Edits to a minibinder for a Beggiatoa cysteine-rich secretory protein

An arginine sat on an exposed strand of our target, a Beggiatoa protein of the cysteine-rich secretory family, with a phenylalanine on either side. Against that strand lay a 77-residue minibinder. Every structure and outcome here is a computed prediction, and none comes from an assay.

The target sequence was: MHAAFQRVLVLTNTARQQVGALPLQLSPILMQSAQKQADEMACYDYIDHVDRQGGVVGDRLQALGYIFRFAGENLSVGLQSPNEIMAGWLQSAGHRANILKPEFTVMGLGYAYRVDGCYQHYWVQVFASPLF

The starting binder was: MEEYRKVIFKRKGGKTLLIIKDYYPDSGEEETEYYEAVPDPDDSFLELRRITEEEAEELEEEVEDSDDERVYFFRRR

Co-folded model of the target and the binder:
Amino acid sequence: MHAAFQRVLVLTNTARQQVGALPLQLSPILMQSAQKQADEMACYDYIDHVDRQGGVVGDRLQALGYIFRFAGENLSVGLQSPNEIMAGWLQSAGHRANILKPEFTVMGLGYAYRVDGCYQHYWVQVFASPLF
Amino acid sequence: MEEYRKVIFKRKGGKTLLIIKDYYPDSGEEETEYYEAVPDPDDSFLELRRITEEEAEELEEEVEDSDDERVYFFRRR
């Protein structure tokens, strides 16, 4: 678990370095938000930025007391390895835009496994920068 | 005595108004800033964008009976 998160962080910051963006740091609040969404998607076997309460990533961060200027979220289901999920995200324009956004300063990651789920592997990557 | 920041969120129907109030006891000044949430079409990204007081008054009418209102306090020193 921790090794996989470190790998995703390294791959994210490597991609950011290649375009001149500063490295992201893990934030405990963003980690909590990402893991909650990963757990929910696995528990209810779905993929969506909108959770069952009708909230998106910004609502979840605000509920945890994180006051963002920008917030972003990437989702991946089905693929297990950090290399695979990062390759997929970087090949998608919307996901890549979140990874490379120079204004983001912090990141969080969540991962859930459900053997009998439609996707088995559920990944969430959350980004933010503080409003103040 | 101490400078502090009050942050108010009001959300209804997918709209968010954020109000920041800063209190400066030494000068007696109070500053207020207003923001709205601007999501992208597929809900993967959001910006809190600063808006004018007039825009905030209009938005406040839309979120007046908010289902989700939160207040946070921060000490600045």
């Amino acid at each position: 678990m921790h090794a996989a998160f470190q790998r995703v962080l390294v791959l994210t910051n490597t991609a950011r370095q290649q375009v001149g963006a500063l490295p992201l740091q893990l934030s405990p609040i963003l980690m909590q938000s990402a893991q909650k969404q990963a757990d929910e998607m696995a528990c209810y076997d779905y993929i969506d930025h909108v959770d069952r309460q009708g909230g998106v990533v910004g609502d979840r961060l605000q509920a945890l007391g994180y006051i963002f200027r920008f917030a972003g979220e990437n989702l991946s289901v089905g693929l297990q390895s950090p290399n695979e999920i990062m390759a997929g995200w970087l090949q998608s324009a919307g996901h890549r835009a979140n990874i490379l956004k120079p204004e983001f300063t912090v990141m969080g990651l969540g991962y859930a496994y459900r053997v009998d789920g439609c996707y088995q592997h559920y990944w969430v990557q959350v980004f933010a920068s503080p409003l103040f | 005595m101490e400078e502090y920041r009050k942050v108010i969120f009001k959300r209804k129907g997918g709209k968010t108004l954020l109000i920041i109030k800063d209190y400066y006891p030494d000068s007696g000044e109070e500053e207020t800033e207003y923001y709205e949430a601007v999501p992208d079409p597929d809900d993967s990204f959001l910006e809190l964008r600063r808006i004018t007081e007039e825009e905030a008054e209009e938005l406040e009418e839309e979120v007046e009976d908010s289902d989700d209102e939160r207040v946070y306090f921060f000490r600045r020193r």

The binder's fourth strand paired with the target's backbone at R69 and A71, while its other strands covered target residues around Q62, I67, L131 and F132. A script chose the edits, always in the binder, and each round was compared with the working design, the best so far.

We began with E47F. The glutamate, on the fourth strand, had formed a salt bridge with the target's R69 and rested against its F70. The variant ranked far worse and was dropped. It could not be placed reliably on the target, perhaps because a ring offered the arginine no opposite charge.

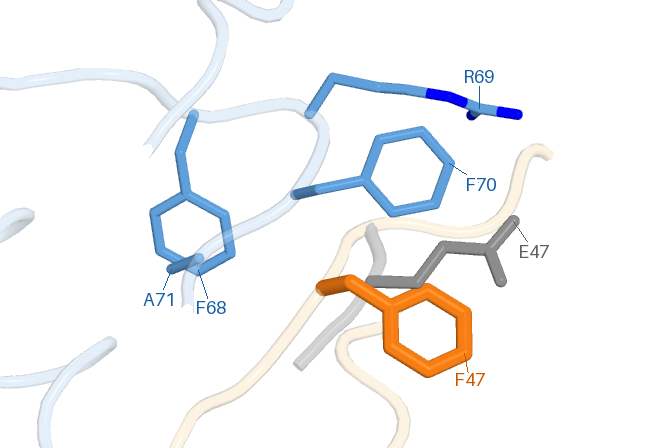
E47F laid onto the earlier design's pose near target F68, R69, F70 and A71, with the old side chain gray, the new one orange and target residues blue. Here and below, any dashes link polar atoms that lie close in one sampled model; a bond that most other predictions lack is treated as absent in the text.

R76L changed a loop residue near the binder's end that had no lasting contact with the target. It ranked better and became the working design. The leucine stayed clear too, although the binder's R11 gained a hydrogen bond to the backbone of target G54. Local contacts did not explain the improvement.

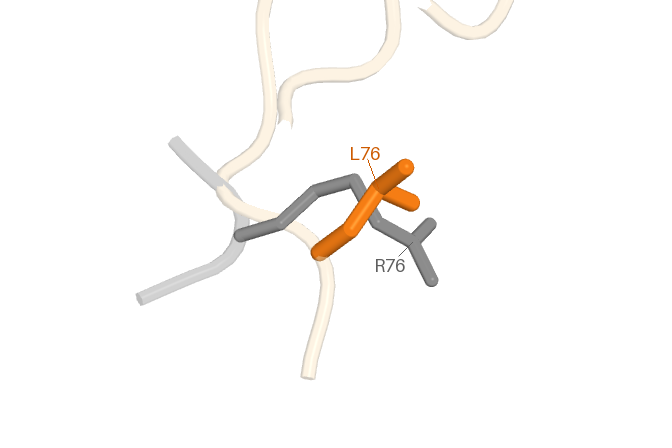
R76L, with no target residue close enough to draw.

Next came S44R, in the loop before the fourth strand. The serine had leaned on target H49, with backbone hydrogen bonds to target E73 and N98. This ranked worse and was discarded. Arginine only grazed those residues, and the binder's neighbouring F45 lost target F104, suggesting that the long side chain did not fit.

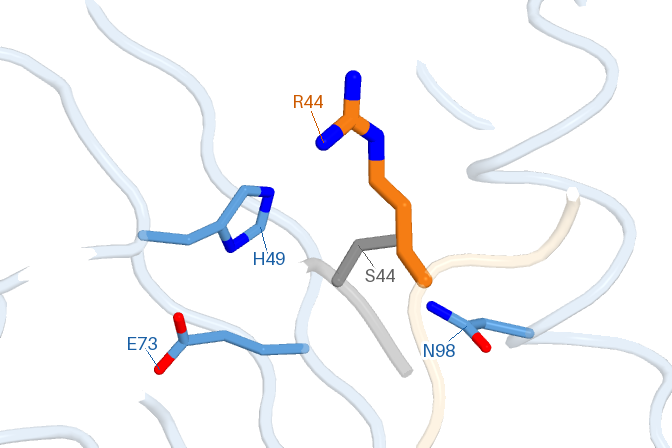
S44R beside target H49, E73 and N98.

In R11K+L48Q, the first-strand arginine had held a salt bridge to target D59 and the bond to G54. The fourth-strand leucine had touched target F68 and L131 and paired with R69's backbone. The pair ranked better and was kept. Lysine preserved the salt bridge but lost G54. Glutamine gave up L131, kept the pairing and hydrogen-bonded to target Q62. That polar partner may have helped, but neither edit was tested alone.

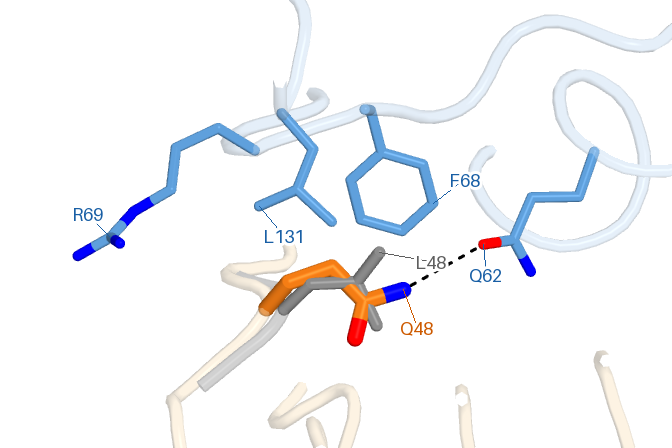
L48Q among target Q62, F68, R69 and L131.

L46V shortened a fourth-strand leucine that had touched target V56 and F68 and paired with A71's backbone. The result ranked better, so valine stayed. It lost V56 but held the rest. Valine's branched side chain favors strands, and may have steadied the pairing.

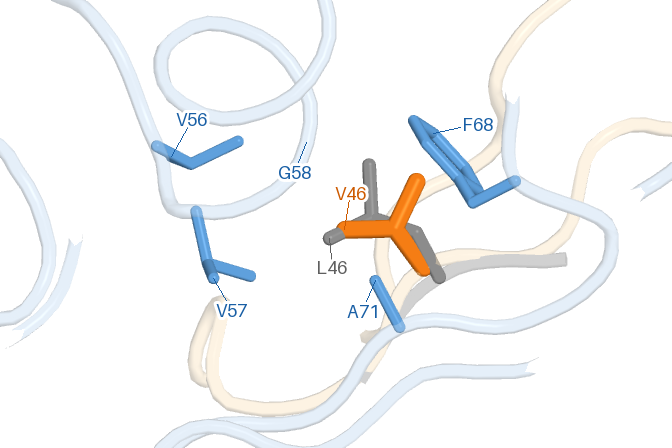
L46V near target V56, V57, G58, F68 and A71.

F45R+V46F then replaced that valine, which lay against target F68, and the adjacent phenylalanine, which had nestled among target F70, K101 and F104. The design ranked far worse and was set aside. Arginine left that patch and hydrogen-bonded to target N98 and the backbone of G94. The new ring at 46 added target V56, G58 and Q62, while the binder's S44 lost its bond to N98. Either the vacated patch or the added bulk could have been responsible.

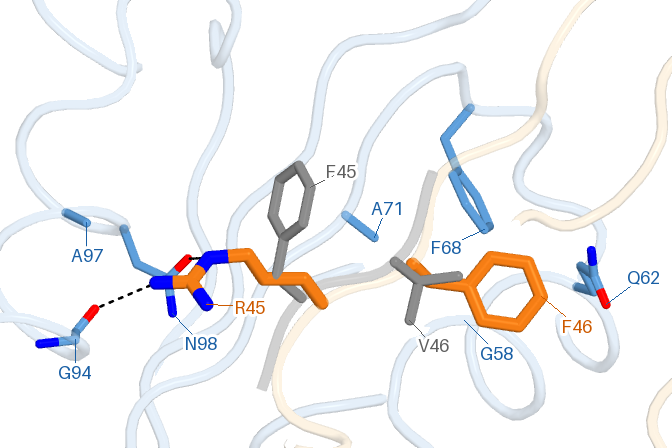
F45R+V46F with target G58, Q62, F68, A71, G94, A97 and N98.

With F9I, a first-strand ring that had rested on target Q62 became an isoleucine. It ranked better and joined the working design. The contact remained Q62, so the gain had no clear source at the interface; a compact, branched residue may simply have suited the strand.

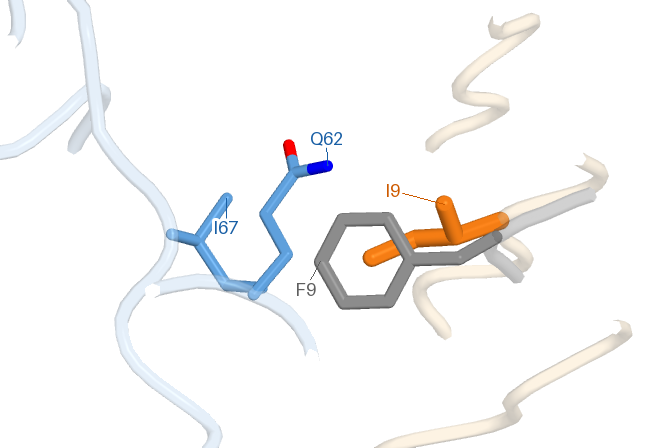
F9I next to target Q62 and I67.

E47V returned to the glutamate, which by then touched target F70 without a steady salt bridge. Valine ranked far worse and was not kept. As with phenylalanine, no dependable binding arrangement emerged. Both results suggested that an acid mattered beside target R69, even when the bridge came and went.

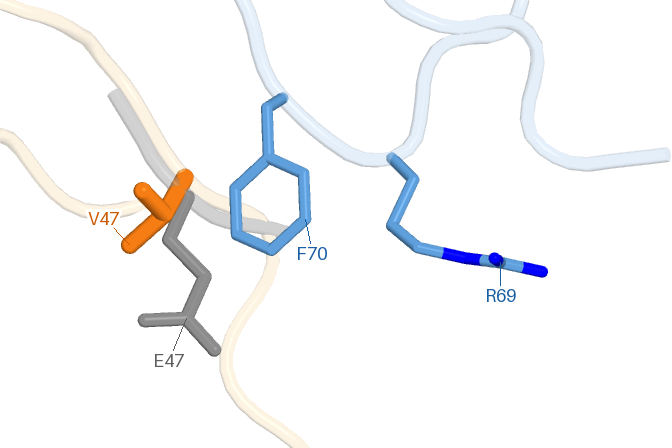
E47V by target R69 and F70.

On the third strand, Y35I replaced a tyrosine that had lain against target L131. The ranking was far worse, and tyrosine stayed. Isoleucine reached both L131 and F132, but the binder's R5 and V7 lost F132, and S44 lost N98. Despite fresh contacts elsewhere, the binder seemed to sit less well without the broad ring.

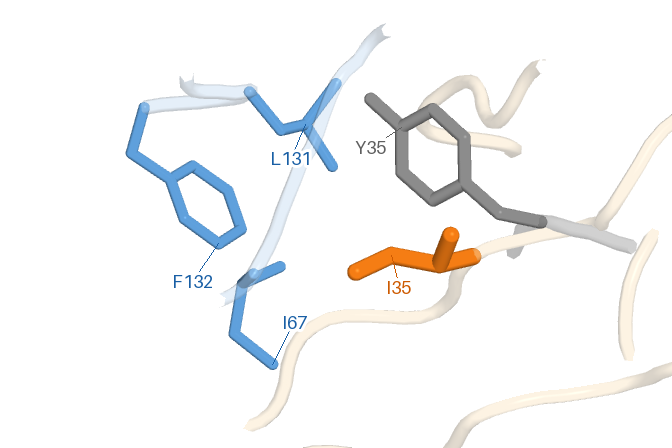
Y35I near target I67, L131 and F132.

Y72F removed a hydroxyl on the fifth strand, where tyrosine had hydrogen-bonded to the backbone of target Q62 and covered target G65 and I67. It ranked about the same, and the working design stood. Phenylalanine lost the bond but still covered both residues, while the binder's K11 gained a bond to Q62. The hydroxyl appeared dispensable.

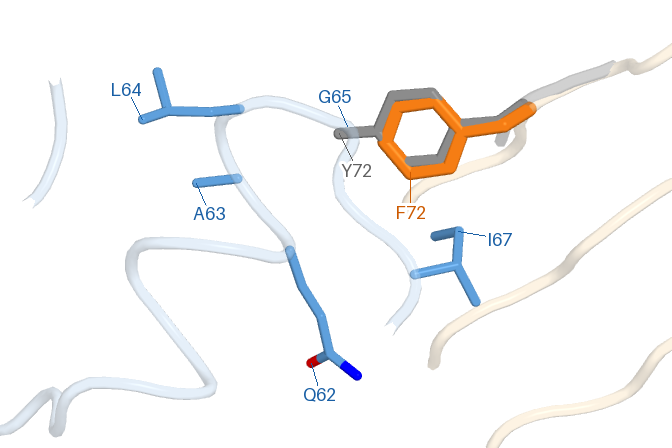
Y72F alongside target Q62, A63, L64, G65 and I67.

V7A+I9L altered the first strand, where valine had touched target F132 and isoleucine target Q62. Together they ranked worse and were dropped. Leucine kept Q62, but alanine merely brushed target I67, and the binder's I20 also lost F132. Thinner cover over that ring was a plausible cause, though the leucine could have contributed.

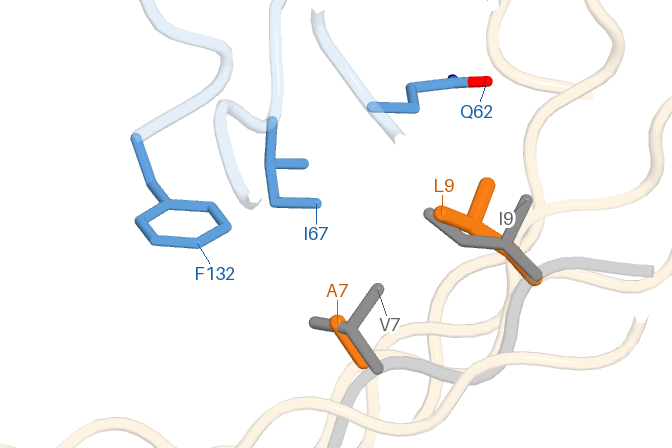
V7A+I9L with target Q62, I67 and F132.

On the same strand, R5N shortened an arginine that had also lain against target F132. It ranked worse, so arginine remained. Asparagine made no lasting contact, probably because it was too short to reach the ring.

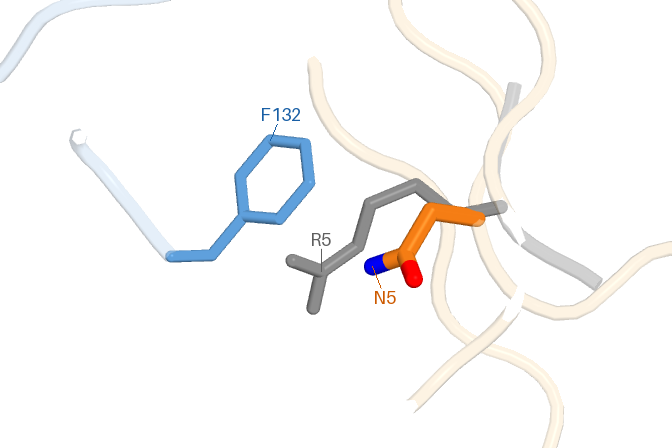
R5N and target F132.

I9L+F74D combined leucine at the Q62 contact with an edit to a fifth-strand phenylalanine that had touched target I67 and F132. This variant ranked worse and was left behind. Leucine again kept Q62, while aspartate found no partner. The binder's V7 lost F132, and its Y72 lost target Q62 and G65. An acid likely suited this hydrophobic spot poorly, but the two effects could not be separated.

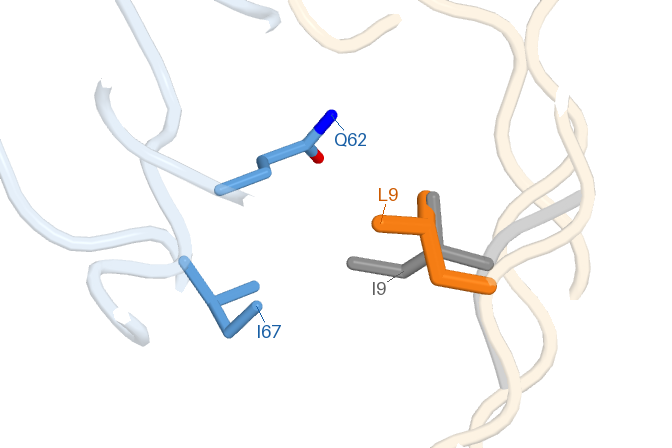
I9L beside target Q62 and I67.

F74V changed that same ring over target I67 and F132 on its own. It too ranked worse and was discarded. Valine had no steady contact, the binder's Y72 again lost Q62 and G65, and its R70 lost target A63. Being hydrophobic was evidently not enough; the ring's reach seemed to keep the fifth strand seated.

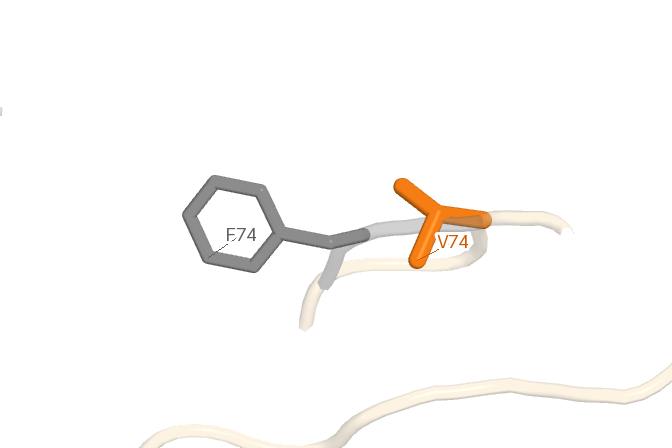
F74V, with the old binder laid onto the new pose and no target residue near enough to draw.

Y35E put an acid in place of the tyrosine on target L131. It ranked far worse, leaving the working design unchanged. Glutamate still touched L131 and formed a salt bridge with target R69, but the binder's I20 lost F132. Taken with isoleucine, this suggested that neither another hydrophobe nor a new charge pair could stand in for the tyrosine.

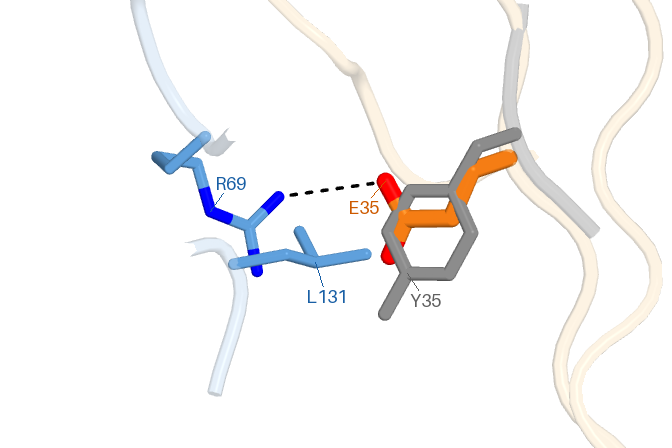
Y35E with target R69 and L131.

D43G+E47D changed a loop aspartate that had touched target V50 and V56, and the glutamate resting on target F70. The combination ranked better and was carried forward. Glycine only skimmed target H49, V56 and V57. The new aspartate kept F70 and formed a salt bridge with R69, and the binder's Q48 gained a bond to the backbone of target F68. A shorter acid or a more flexible loop may have helped; neither was isolated.

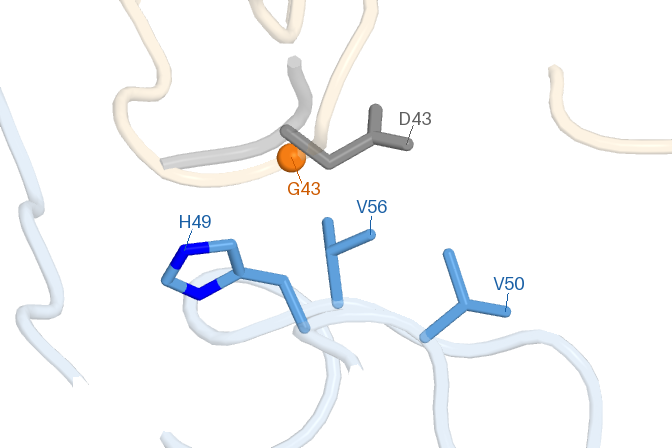
D43G near target H49, V50 and V56.

That was the best design overall. It carried F9I, R11K, D43G, L46V, E47D, L48Q and R76L, ranked far better than the start, and had a confidently predicted interface.

Its sequence was: MEEYRKVIIKKKGGKTLLIIKDYYPDSGEEETEYYEAVPDPDGSFVDQRRITEEEAEELEEEVEDSDDERVYFFRLR

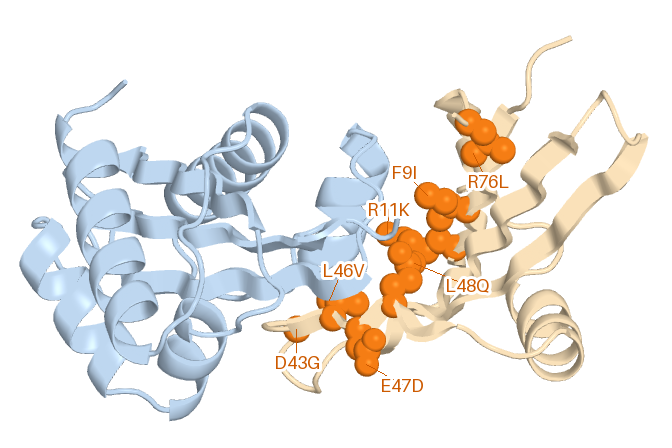
The final complex, with the target pale blue, the binder pale orange and side chains that differ from the start as orange spheres.

So what did this target want? The predictions favored a binder strand paired with the target's backbone at R69 and A71, with an acid at 47 beside R69. Around it they favored a small serine at 44 and valine at 46. The best design also kept phenylalanine at 45 among target F70, K101 and F104, and had glycine at 43, glutamine at 48 toward target Q62 and lysine at 11 toward target D59, though these were only tested in pairs.

Over the target's I67, L131 and F132, the predictions favored side chains with reach: tyrosine at binder position 35, phenylalanine at 74 and arginine at 5, probably supported by valine at 7. Isoleucine suited position 9, and either ring tested served at 72. They disfavored a hydrophobe at 47, arginine at 44, and smaller or acidic replacements for the rings at 35 and 74, even when these brought new contacts.